The target is a SnoaL-like domain-containing protein from Actinomycetota.

Target sequence: MGPYEKIIRSYFNACSEGEDTDISAHFSDDATIFDTNHPPVVGKPEIGVFWLKIRSKWQNAKWFVHRVVEDGETAAIEWAMTGDSQETSFVIHGSEHYEFKDGLIFEIRQYWTFDPSNLGGGLISYPYGESGRLGDESFD

Starting minibinder sequence: GFDEYIDEKREELVEEMEEIIEEAKETDDEDEKEELKERVDKVMDKYHAIKRKAVEEGSDAVMDLDDAMFVAQLRFNKALAQ

Structure prediction before any mutation:
């Protein structure tokens, strides 16, 4: 496992289980998360608080890393997020790109959308969780 | 202010979706399902217009809007699939 993959998996675990300071510890002071669905989240402490807020909006929120490809001080990943609301459960799949600076996350560019006609979330007809596919623990 | 305006629009859109979701739970007629999908499309047009304004203004209320519409759309599609 490469050094940036370890950082990313630690960051995701902090989003699922940690405190805001556990999350923000992965980021440089001036880090920014860009996203396709909302304005950027700017700053190390703001990023930590942001993910705690998102986690608290849903019952049983969990984030999962599927695949990591790293090259130099950059990485690209595929991920999932699951959660419950009062009447439904959901999964969202997405991808994002990382720029690292001095061993810390400096920038993330998150690409995801939800298509309500695709109740499985993510890629249409992709066999998530099957052997050798995204969502299979031995493959991820 | 502007965040309150977005919050009010979110509540209106959710109410529209609730009515459509309740109708979807009670129909198994394919023509009625298609009419309900068209009504949802109109709600989505309103949502996208409001979201564009919220993003342009850098509003923090955009996330609550997105969350509510995401859940409403999932609930609608689940109701149609039953």
């Amino acid at each position: 496992m490469g050094p940036y993959e370890k950082i990313i998996r630690s960051y995701f675990n902090a989003c699922s289980e940690g405190e805001d300071t556990d999350i923000s510890a992965h980021f440089s002071d001036d880090a920014t998360i860009f996203d396709t669905n909302h304005p950027p989240v700017v700053g190390k402490p703001e990023i930590g608080v942001f993910w705690l807020k998102i986690r608290s909006k849903w019952q049983n929120a969990k984030w999962f890393v599927h695949r990591v490809v790293e090259d130099g001080e950059t990485a690209a990943i595929e991920w999932a997020m699951t959660g419950d609301s009062q009447e439904t459960s959901f999964v969202i799949h997405g991808s994002e790109h990382y720029e690292f600076k001095d061993g810390l996350i400096f920038e993330i560019r998150q690409y995801w959308t939800f298509d309500p006609s695709n109740l499985g979330g993510g890629l249409i007809s992709y066999p998530y969780g099957e052997s050798g596919r995204l969502g299979d623990e031995s493959f991820d | 202010g502007f965040d309150e305006y977005i919050d009010e629009k979110r509540e209106e859109l959710v109410e529209e979706m609730e009515e459509i979701i309740e109708e979807a739970k009670e129909t198994d007629d394919e023509d009625e399902k298609e009419e309900l999908k068209e009504r949802v499309d109109k709600v989505m047009d309103k949502y996208h217009a409001i979201k564009r304004k919220a993003v342009e203004e850098g509003s923090d209320a955009v996330m609550d809007l997105d969350d509510a519409m995401f859940v409403a759309q999932l609930r609608f599609n689940k109701a149609l699939a039953q």

All structures here are computer models, and all effects on binding are predictions from scoring them, not measurements.

## Design 1: V55L+M63I+Q73K

In the binder's third helix, Met63 rests against the target's His38, Phe50 and Ile54, and Gln73 against its Pro116. Binder Val55, in the second helix, has no steady partner. What does V55L+M63I+Q73K do?

It outperforms the starting sequence in silico and becomes the working design. Leu55 reaches target His38, Ile63 keeps only His38, and Lys73 lies against target Pro116 and Leu119 while hydrogen bonding to the Pro116 backbone. Among other shifts, binder Val62 also meets His38, and binder Asn77 loses its bond to Pro116. Nonpolar packing around His38 may help, but no single change can take the credit.

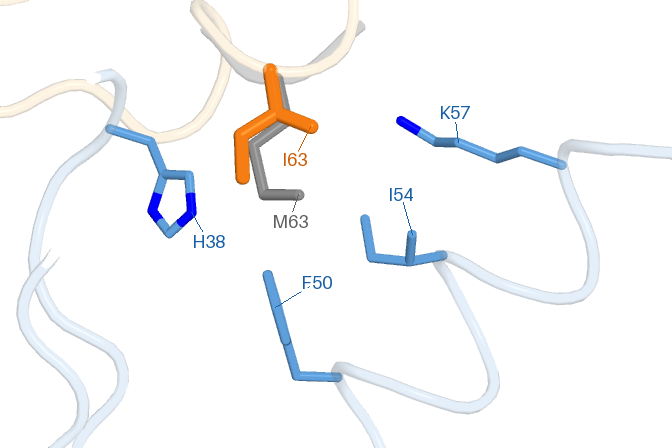
M63I, with the old side chain in gray, the new one in orange, and target His38, Phe50, Ile54 and Lys57 in blue. Here and below, any dashes link polar atoms that lie close in one sampled model; the text counts only contacts that most of the models share.

## Design 2: V62E

Binder Val62, in the third helix, leans on target His38. How does V62E fare, with a longer, negatively charged side chain there?

The change is predicted to impair binding, so valine stays. Glu62 cannot be placed reliably in the model, leaving its contacts unknown. One possibility is that a carboxylate, which is costly to strip of water, makes a poor substitute for nonpolar contact with the histidine ring.

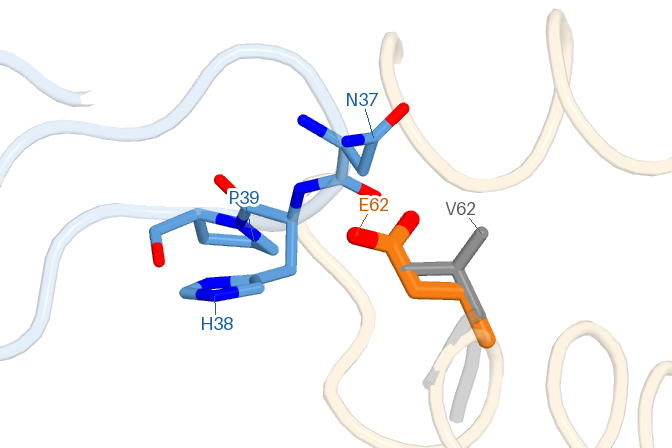
V62E beside target Asn37, His38 and Pro39.

## Design 3: F70Y

Phe70, in the binder's third helix, sits among the target's hydrophobic Phe90, Ile92, Phe114 and Leu119. Does adding a hydroxyl through F70Y matter?

The two designs are about level by the score, and phenylalanine is retained. Tyr70 keeps target Phe114 and Leu119 but no longer touches Phe90 or Ile92. This suggests that a large ring can serve here without making exactly the same contacts.

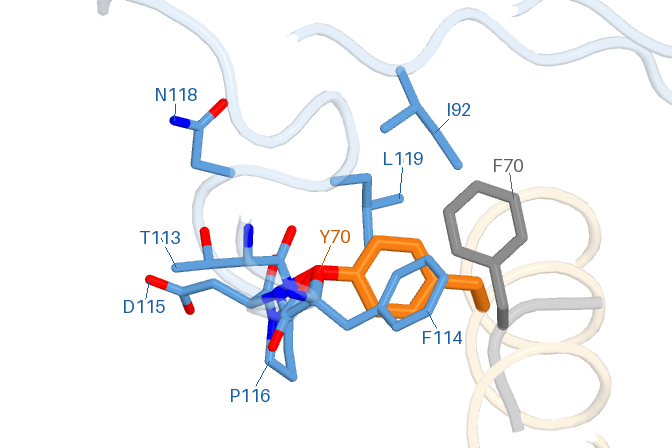
F70Y with nearby target residues, including Ile92, Phe114, Pro116 and Leu119.

## Design 4: V71D

Binder Val71, in the third helix, touches target Trp58. What happens when V71D puts an acid beside that aromatic ring?

Predicted binding improves, and the change is carried forward. Asp71 still touches Trp58 and adds a hydrogen bond to target Ser85. Elsewhere, binder Met44 meets target Ser117 and binder His48 bonds to target Asp115 and Ser117, while binder Lys73 loses its backbone bond. The gain plausibly comes from giving the Ser85 hydroxyl a partner, which valine's side chain cannot do.

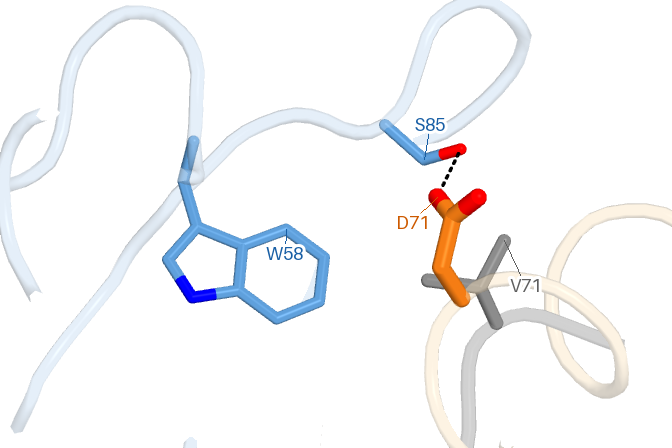
V71D next to target Trp58 and Ser85.

## Design 5: D66N

Asp66, in the binder's third helix, lies against target Phe114. What follows from D66N, which keeps the shape but removes the charge?

This version is superior by the score and takes over as the working design. Asn66 hydrogen bonds to the backbone of target Asn37. Binder Lys51 also bonds to Asn37, and binder Tyr47 and Leu55 touch target Phe114 and His38 respectively, although the recent contacts of binder Met44 and His48 disappear. Unlike a carboxylate, an amide can donate a hydrogen bond, which probably suits this target loop.

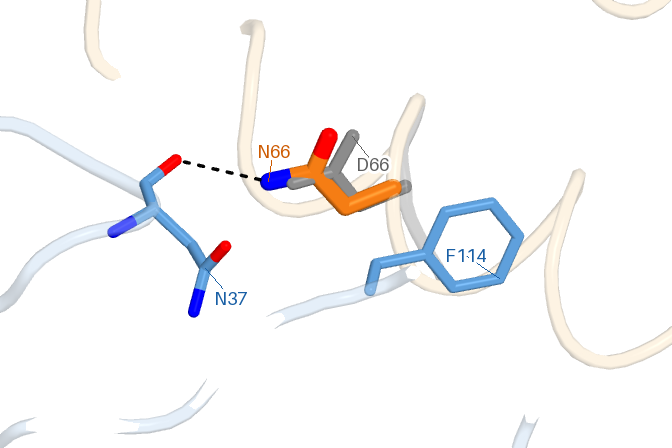
D66N with target Asn37 and Phe114.

## Design 6: D67A

Binder Asp67, in the third helix, contacts target Lys57 and Trp58 and forms a salt bridge with the lysine. What is the effect of trimming it to a methyl group with D67A?

The trimmed design outperforms the working design in silico and replaces it. Ala67 touches both target residues without the salt bridge. No new contact explains the gain; perhaps the ion pair does not repay the cost of partly burying a charge, and alanine also favors a helix more than aspartate does.

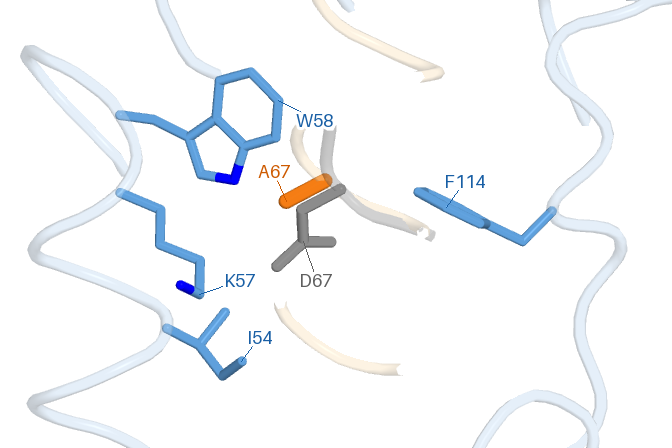
D67A among target Ile54, Lys57, Trp58 and Phe114.

## Design 7: D64Y

One helical turn away, binder Asp64 forms salt bridges with target Lys53 and Lys57. How does exchanging this acid for an aromatic ring, D64Y, turn out?

It is inferior by the score, and Asp64 remains. Tyr64 rests on Lys57, but both salt bridges are gone, and binder Leu74 loses touch with target Thr88. A negative charge seems to suit this pair of lysines better than a neutral ring does.

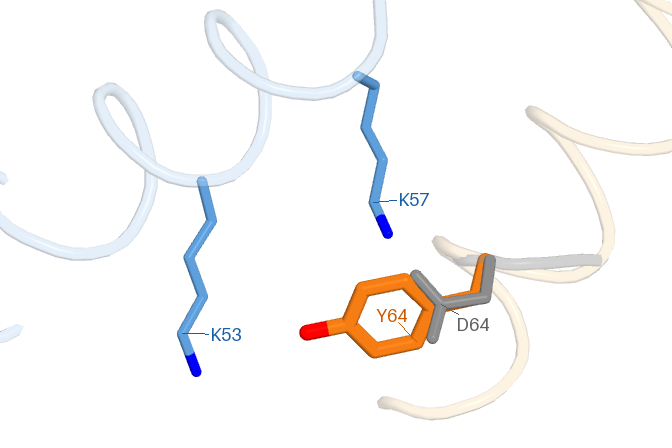
D64Y alongside target Lys53 and Lys57.

## Design 8: G58Y

Gly58, in a binder loop, only grazes target Pro39. What comes of giving it a large side chain through G58Y?

The design underperforms by a wide margin in silico and is set aside. Tyr58 lies against target Pro39 and Pro40, while binder Phe70 loses contact with target Leu119. The bulky, rigid ring may strain the loop or shift how the binder sits, outweighing the added local contact.

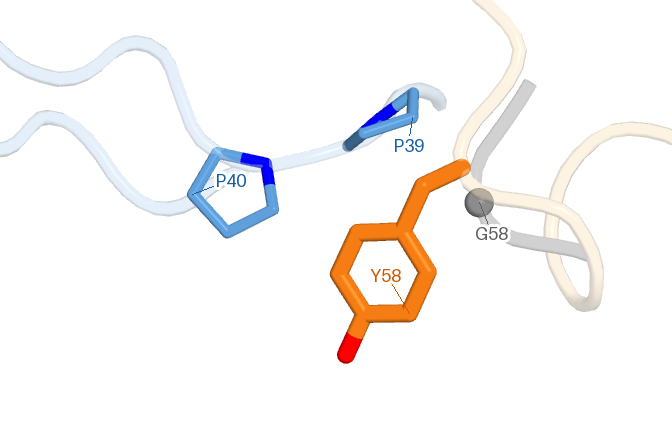
G58Y near target Pro39 and Pro40.

## Design 9: L74H

Binder Leu74, in the third helix, nestles against target Thr88, Phe90 and Leu119. Does L74H alter the prediction?

Histidine is predicted to impair binding, so the working design keeps leucine. His74 touches the same target residues, and contacts alone therefore do not explain the loss. A flat, polar imidazole probably matches this largely hydrophobic patch less well than an aliphatic side chain.

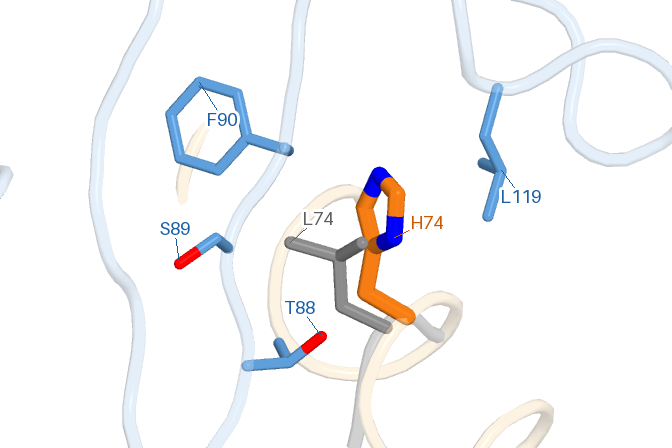
L74H with target Thr88, Ser89, Phe90 and Leu119.

## Design 10: N66R

Asn66, in the binder's third helix, hydrogen bonds to the backbone of target Asn37. How does N66R, which supplies a longer, positively charged donor, compare?

It is far inferior by the score and is not adopted. The model finds no dependable placement for Arg66, so any explanation is tentative. Arginine may simply be too long for a site where a short amide reaches the target backbone.

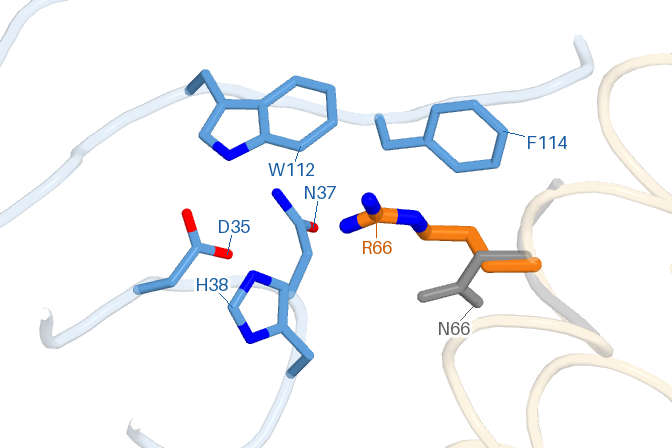
N66R amid target Asp35, Asn37, His38, Trp112 and Phe114.

## Design 11: G58L

Back in the binder loop, Gly58 makes only glancing contact with target Pro39. What does the aliphatic side chain of G58L bring?

Predicted binding is essentially unchanged, and glycine stays. Leu58 settles against Pro39 with no evident benefit. The position thus appears able to accept a side chain, and tyrosine's penalty more likely reflects its size or shape than a strict need for glycine.

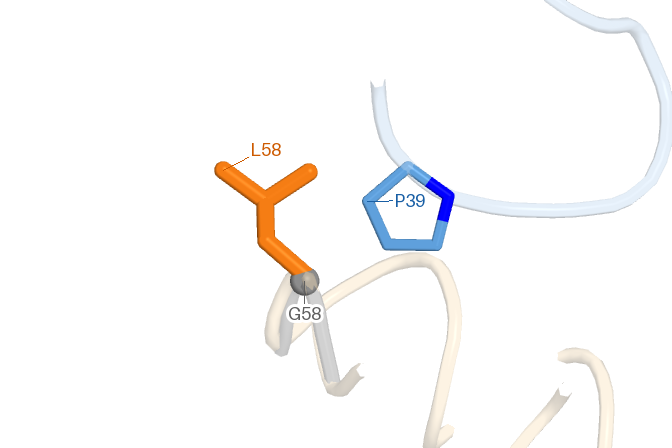
G58L beside target Pro39.

## Design 12: G58N+V62D+N66M

Binder Gly58 skims target Pro39 from the loop, while in the third helix Val62 touches target His38 and Asn66 bonds to the backbone of target Asn37. What is the combined effect of G58N+V62D+N66M?

The combination is predicted to impair binding greatly and is dropped. Asn58 and Asp62 hardly reach the target, and Met66 touches Asn37 without the hydrogen bond. Among other rearrangements, binder Lys51 moves its bond to the Asn37 backbone, and binder Phe70 and Lys73 leave target Leu119. Losing the valine packing and the amide bond is a plausible cause, though the changes cannot be separated here.

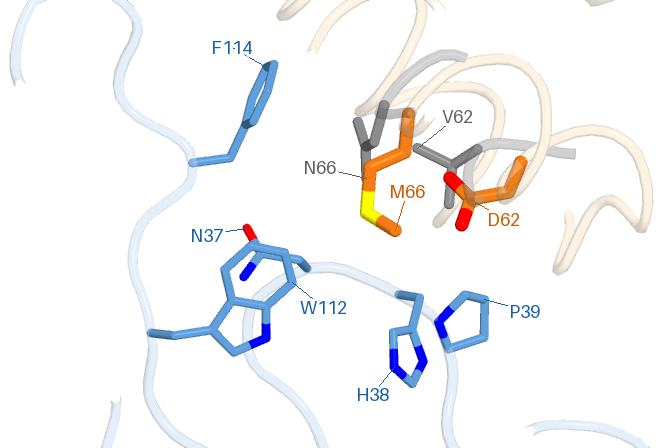
V62D+N66M with target Asn37, His38, Pro39, Trp112 and Phe114.

## Design 13: D71S

Binder Asp71, in the third helix, hydrogen bonds to target Ser85. What happens when D71S substitutes a small, neutral side chain?

The design performs about equally in silico, and Asp71 is kept. Ser71 also bonds to Ser85. Together with aspartate's advantage over valine, this suggests that the hydrogen bond matters more here than the negative charge.

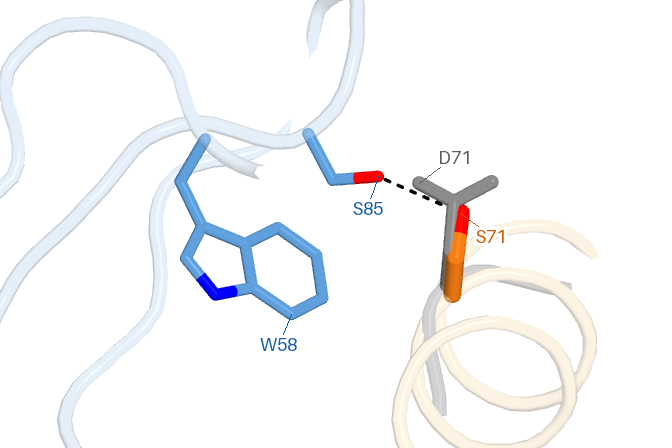
D71S next to target Trp58 and Ser85.

## Design 14: D3A+I50T+F70L

Binder Asp3, in the first helix, and Ile50, in the second, make no lasting target contact. Binder Phe70 now touches target Trp58, Phe90, Ile92, Phe114 and Leu119. How does D3A+I50T+F70L fare?

It is superior by the score, and all three changes enter the working design. Ala3 and Thr50 still lack steady partners, while Leu70 keeps all of phenylalanine's except Ile92. Leucine may fit the hydrophobic cluster more comfortably, but the other changes could act through the binder's own fold, so the source of the gain is unresolved.

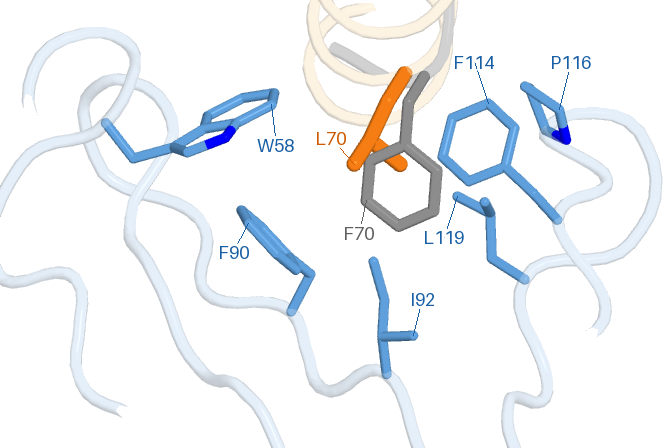
F70L among target Trp58, Phe90, Ile92, Phe114, Pro116 and Leu119.

## Design 15: K51V

From the binder's second helix, Lys51 lies along target Asn37 and hydrogen bonds to it. What does the short, nonpolar replacement K51V do?

It underperforms heavily in silico, so lysine stays. Val51 has no steady contact with the target, and binder Asn66 also loses its bond to the Asn37 backbone. Lys51 and Asn66 seem to hold this target residue together, with the lysine helping to position the other bond.

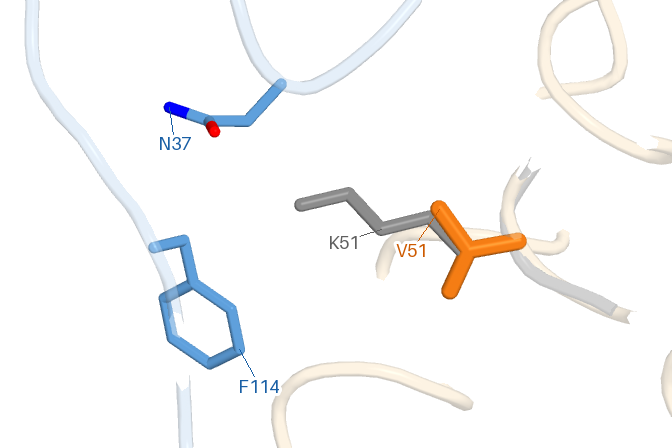
K51V with target Asn37 and Phe114.

## Design 16: N77D

Asn77, late in the binder's third helix, just brushes target Leu119. Does introducing a charge through N77D make a difference?

The change is predicted to improve binding and joins the working design. Asp77 itself has no steady target partner. Binder Leu70 gains target Pro116, binder Lys73 gains target Ser117, and both Lys73 and binder Leu74 leave target Leu119. Lys73 also loses its bond to the Pro116 backbone, which has reappeared in the meantime. These mixed shifts offer no clear explanation, and the effect may be indirect.

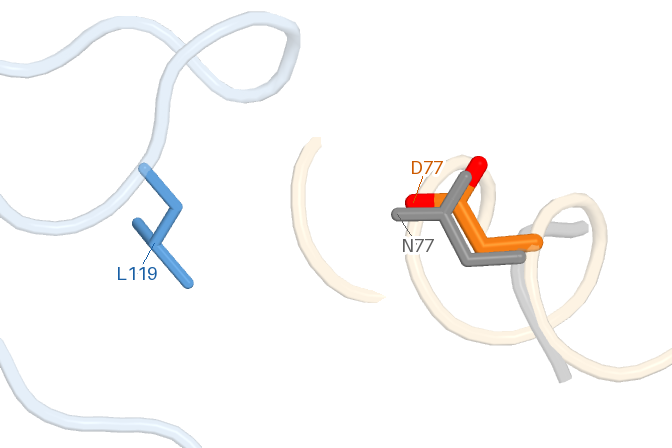
N77D near target Leu119.

## Design 17: R75T

Binder Arg75, in the third helix, rests against target Gln86. How does the shorter, uncharged side chain of R75T compare?

Neither design is clearly superior by the score, and arginine is retained. Thr75 hydrogen bonds to Gln86, so one modest interaction may be standing in for another. The positive charge appears dispensable.

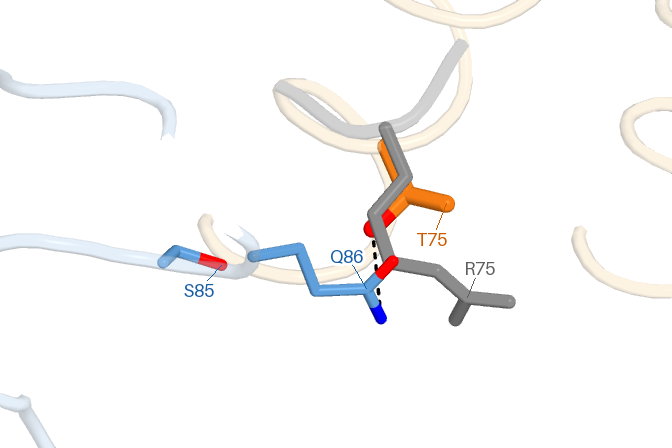
R75T beside target Ser85 and Gln86.

## Design 18: L70T

Leu70, in the binder's third helix, is surrounded by target Trp58, Phe90, Phe114, Pro116 and Leu119. What results from L70T, which makes it smaller and more polar?

Predicted binding is sharply impaired, and leucine stays. Thr70 keeps only Trp58 and Leu119. New contacts from binder Met44, Met69 and Leu74 to target Ser117, Pro116 and Leu119, respectively, do not compensate. Since phenylalanine, tyrosine and leucine are all accommodated, threonine probably offers too little nonpolar bulk to fill the site.

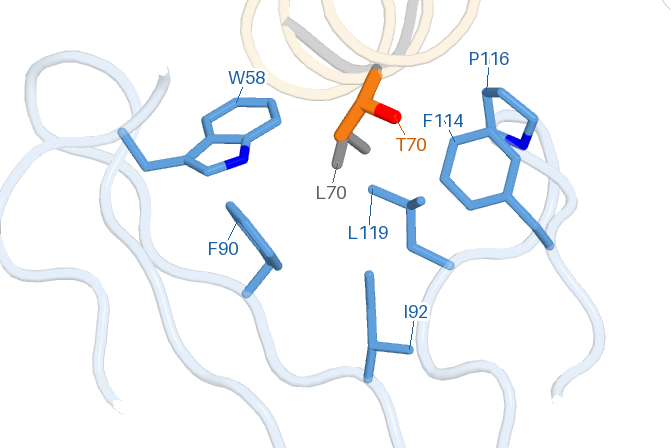
L70T among target Trp58, Phe90, Ile92, Phe114, Pro116 and Leu119.

## The resulting binder

The best overall is design 16, which carries D3A+I50T+V55L+M63I+D66N+D67A+F70L+V71D+Q73K+N77D. It far outperforms the starting minibinder in silico, and its interface is modelled with confidence.

Final sequence: GFAEYIDEKREELVEEMEEIIEEAKETDDEDEKEELKERVDKVMDKYHATKRKALEEGSDAVIDLNAAMLDAKLRFDKALAQ

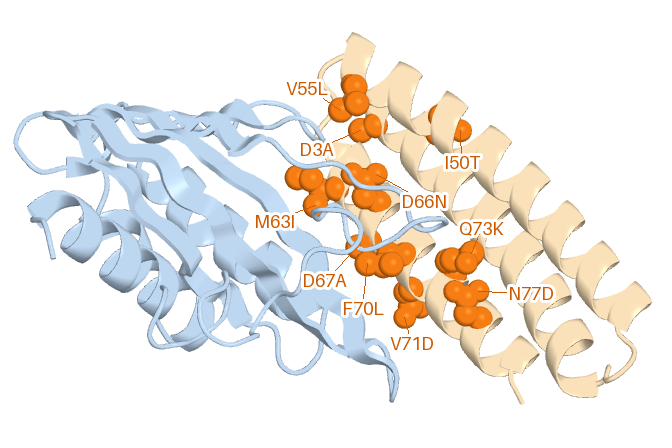
The final complex, with the target in pale blue, the binder in pale orange, and side chains that differ from the start as orange spheres.

## What the predictions favor

The predictions favor an interface carried mainly by the binder's third helix. Position 70 calls for a sizable hydrophobic side chain, such as leucine, against target Trp58, Phe90, Phe114, Pro116 and Leu119. Leucine is also preferred at 74, beside target Thr88 and Phe90. Binder Leu55, Val62 and Ile63 form a second nonpolar group around target His38, although only position 62 is tested alone.

Among polar contacts, the models favor binder Lys51 and Asn66 hydrogen bonding to target Asn37, an acid at 64 facing target Lys53 and Lys57, and aspartate or serine at 71 bonding to target Ser85. Alanine is preferred to a salt-bridging aspartate at 67, and aspartate to asparagine at 77, for less certain reasons. Position 75 accepts arginine or threonine.

The predictions argue against threonine at 70, histidine at 74, an acid at 62, and tyrosine at 58 or 64. They also weigh heavily against a short nonpolar residue at 51 or a long one such as arginine at 66, the binder positions that hold target Asn37.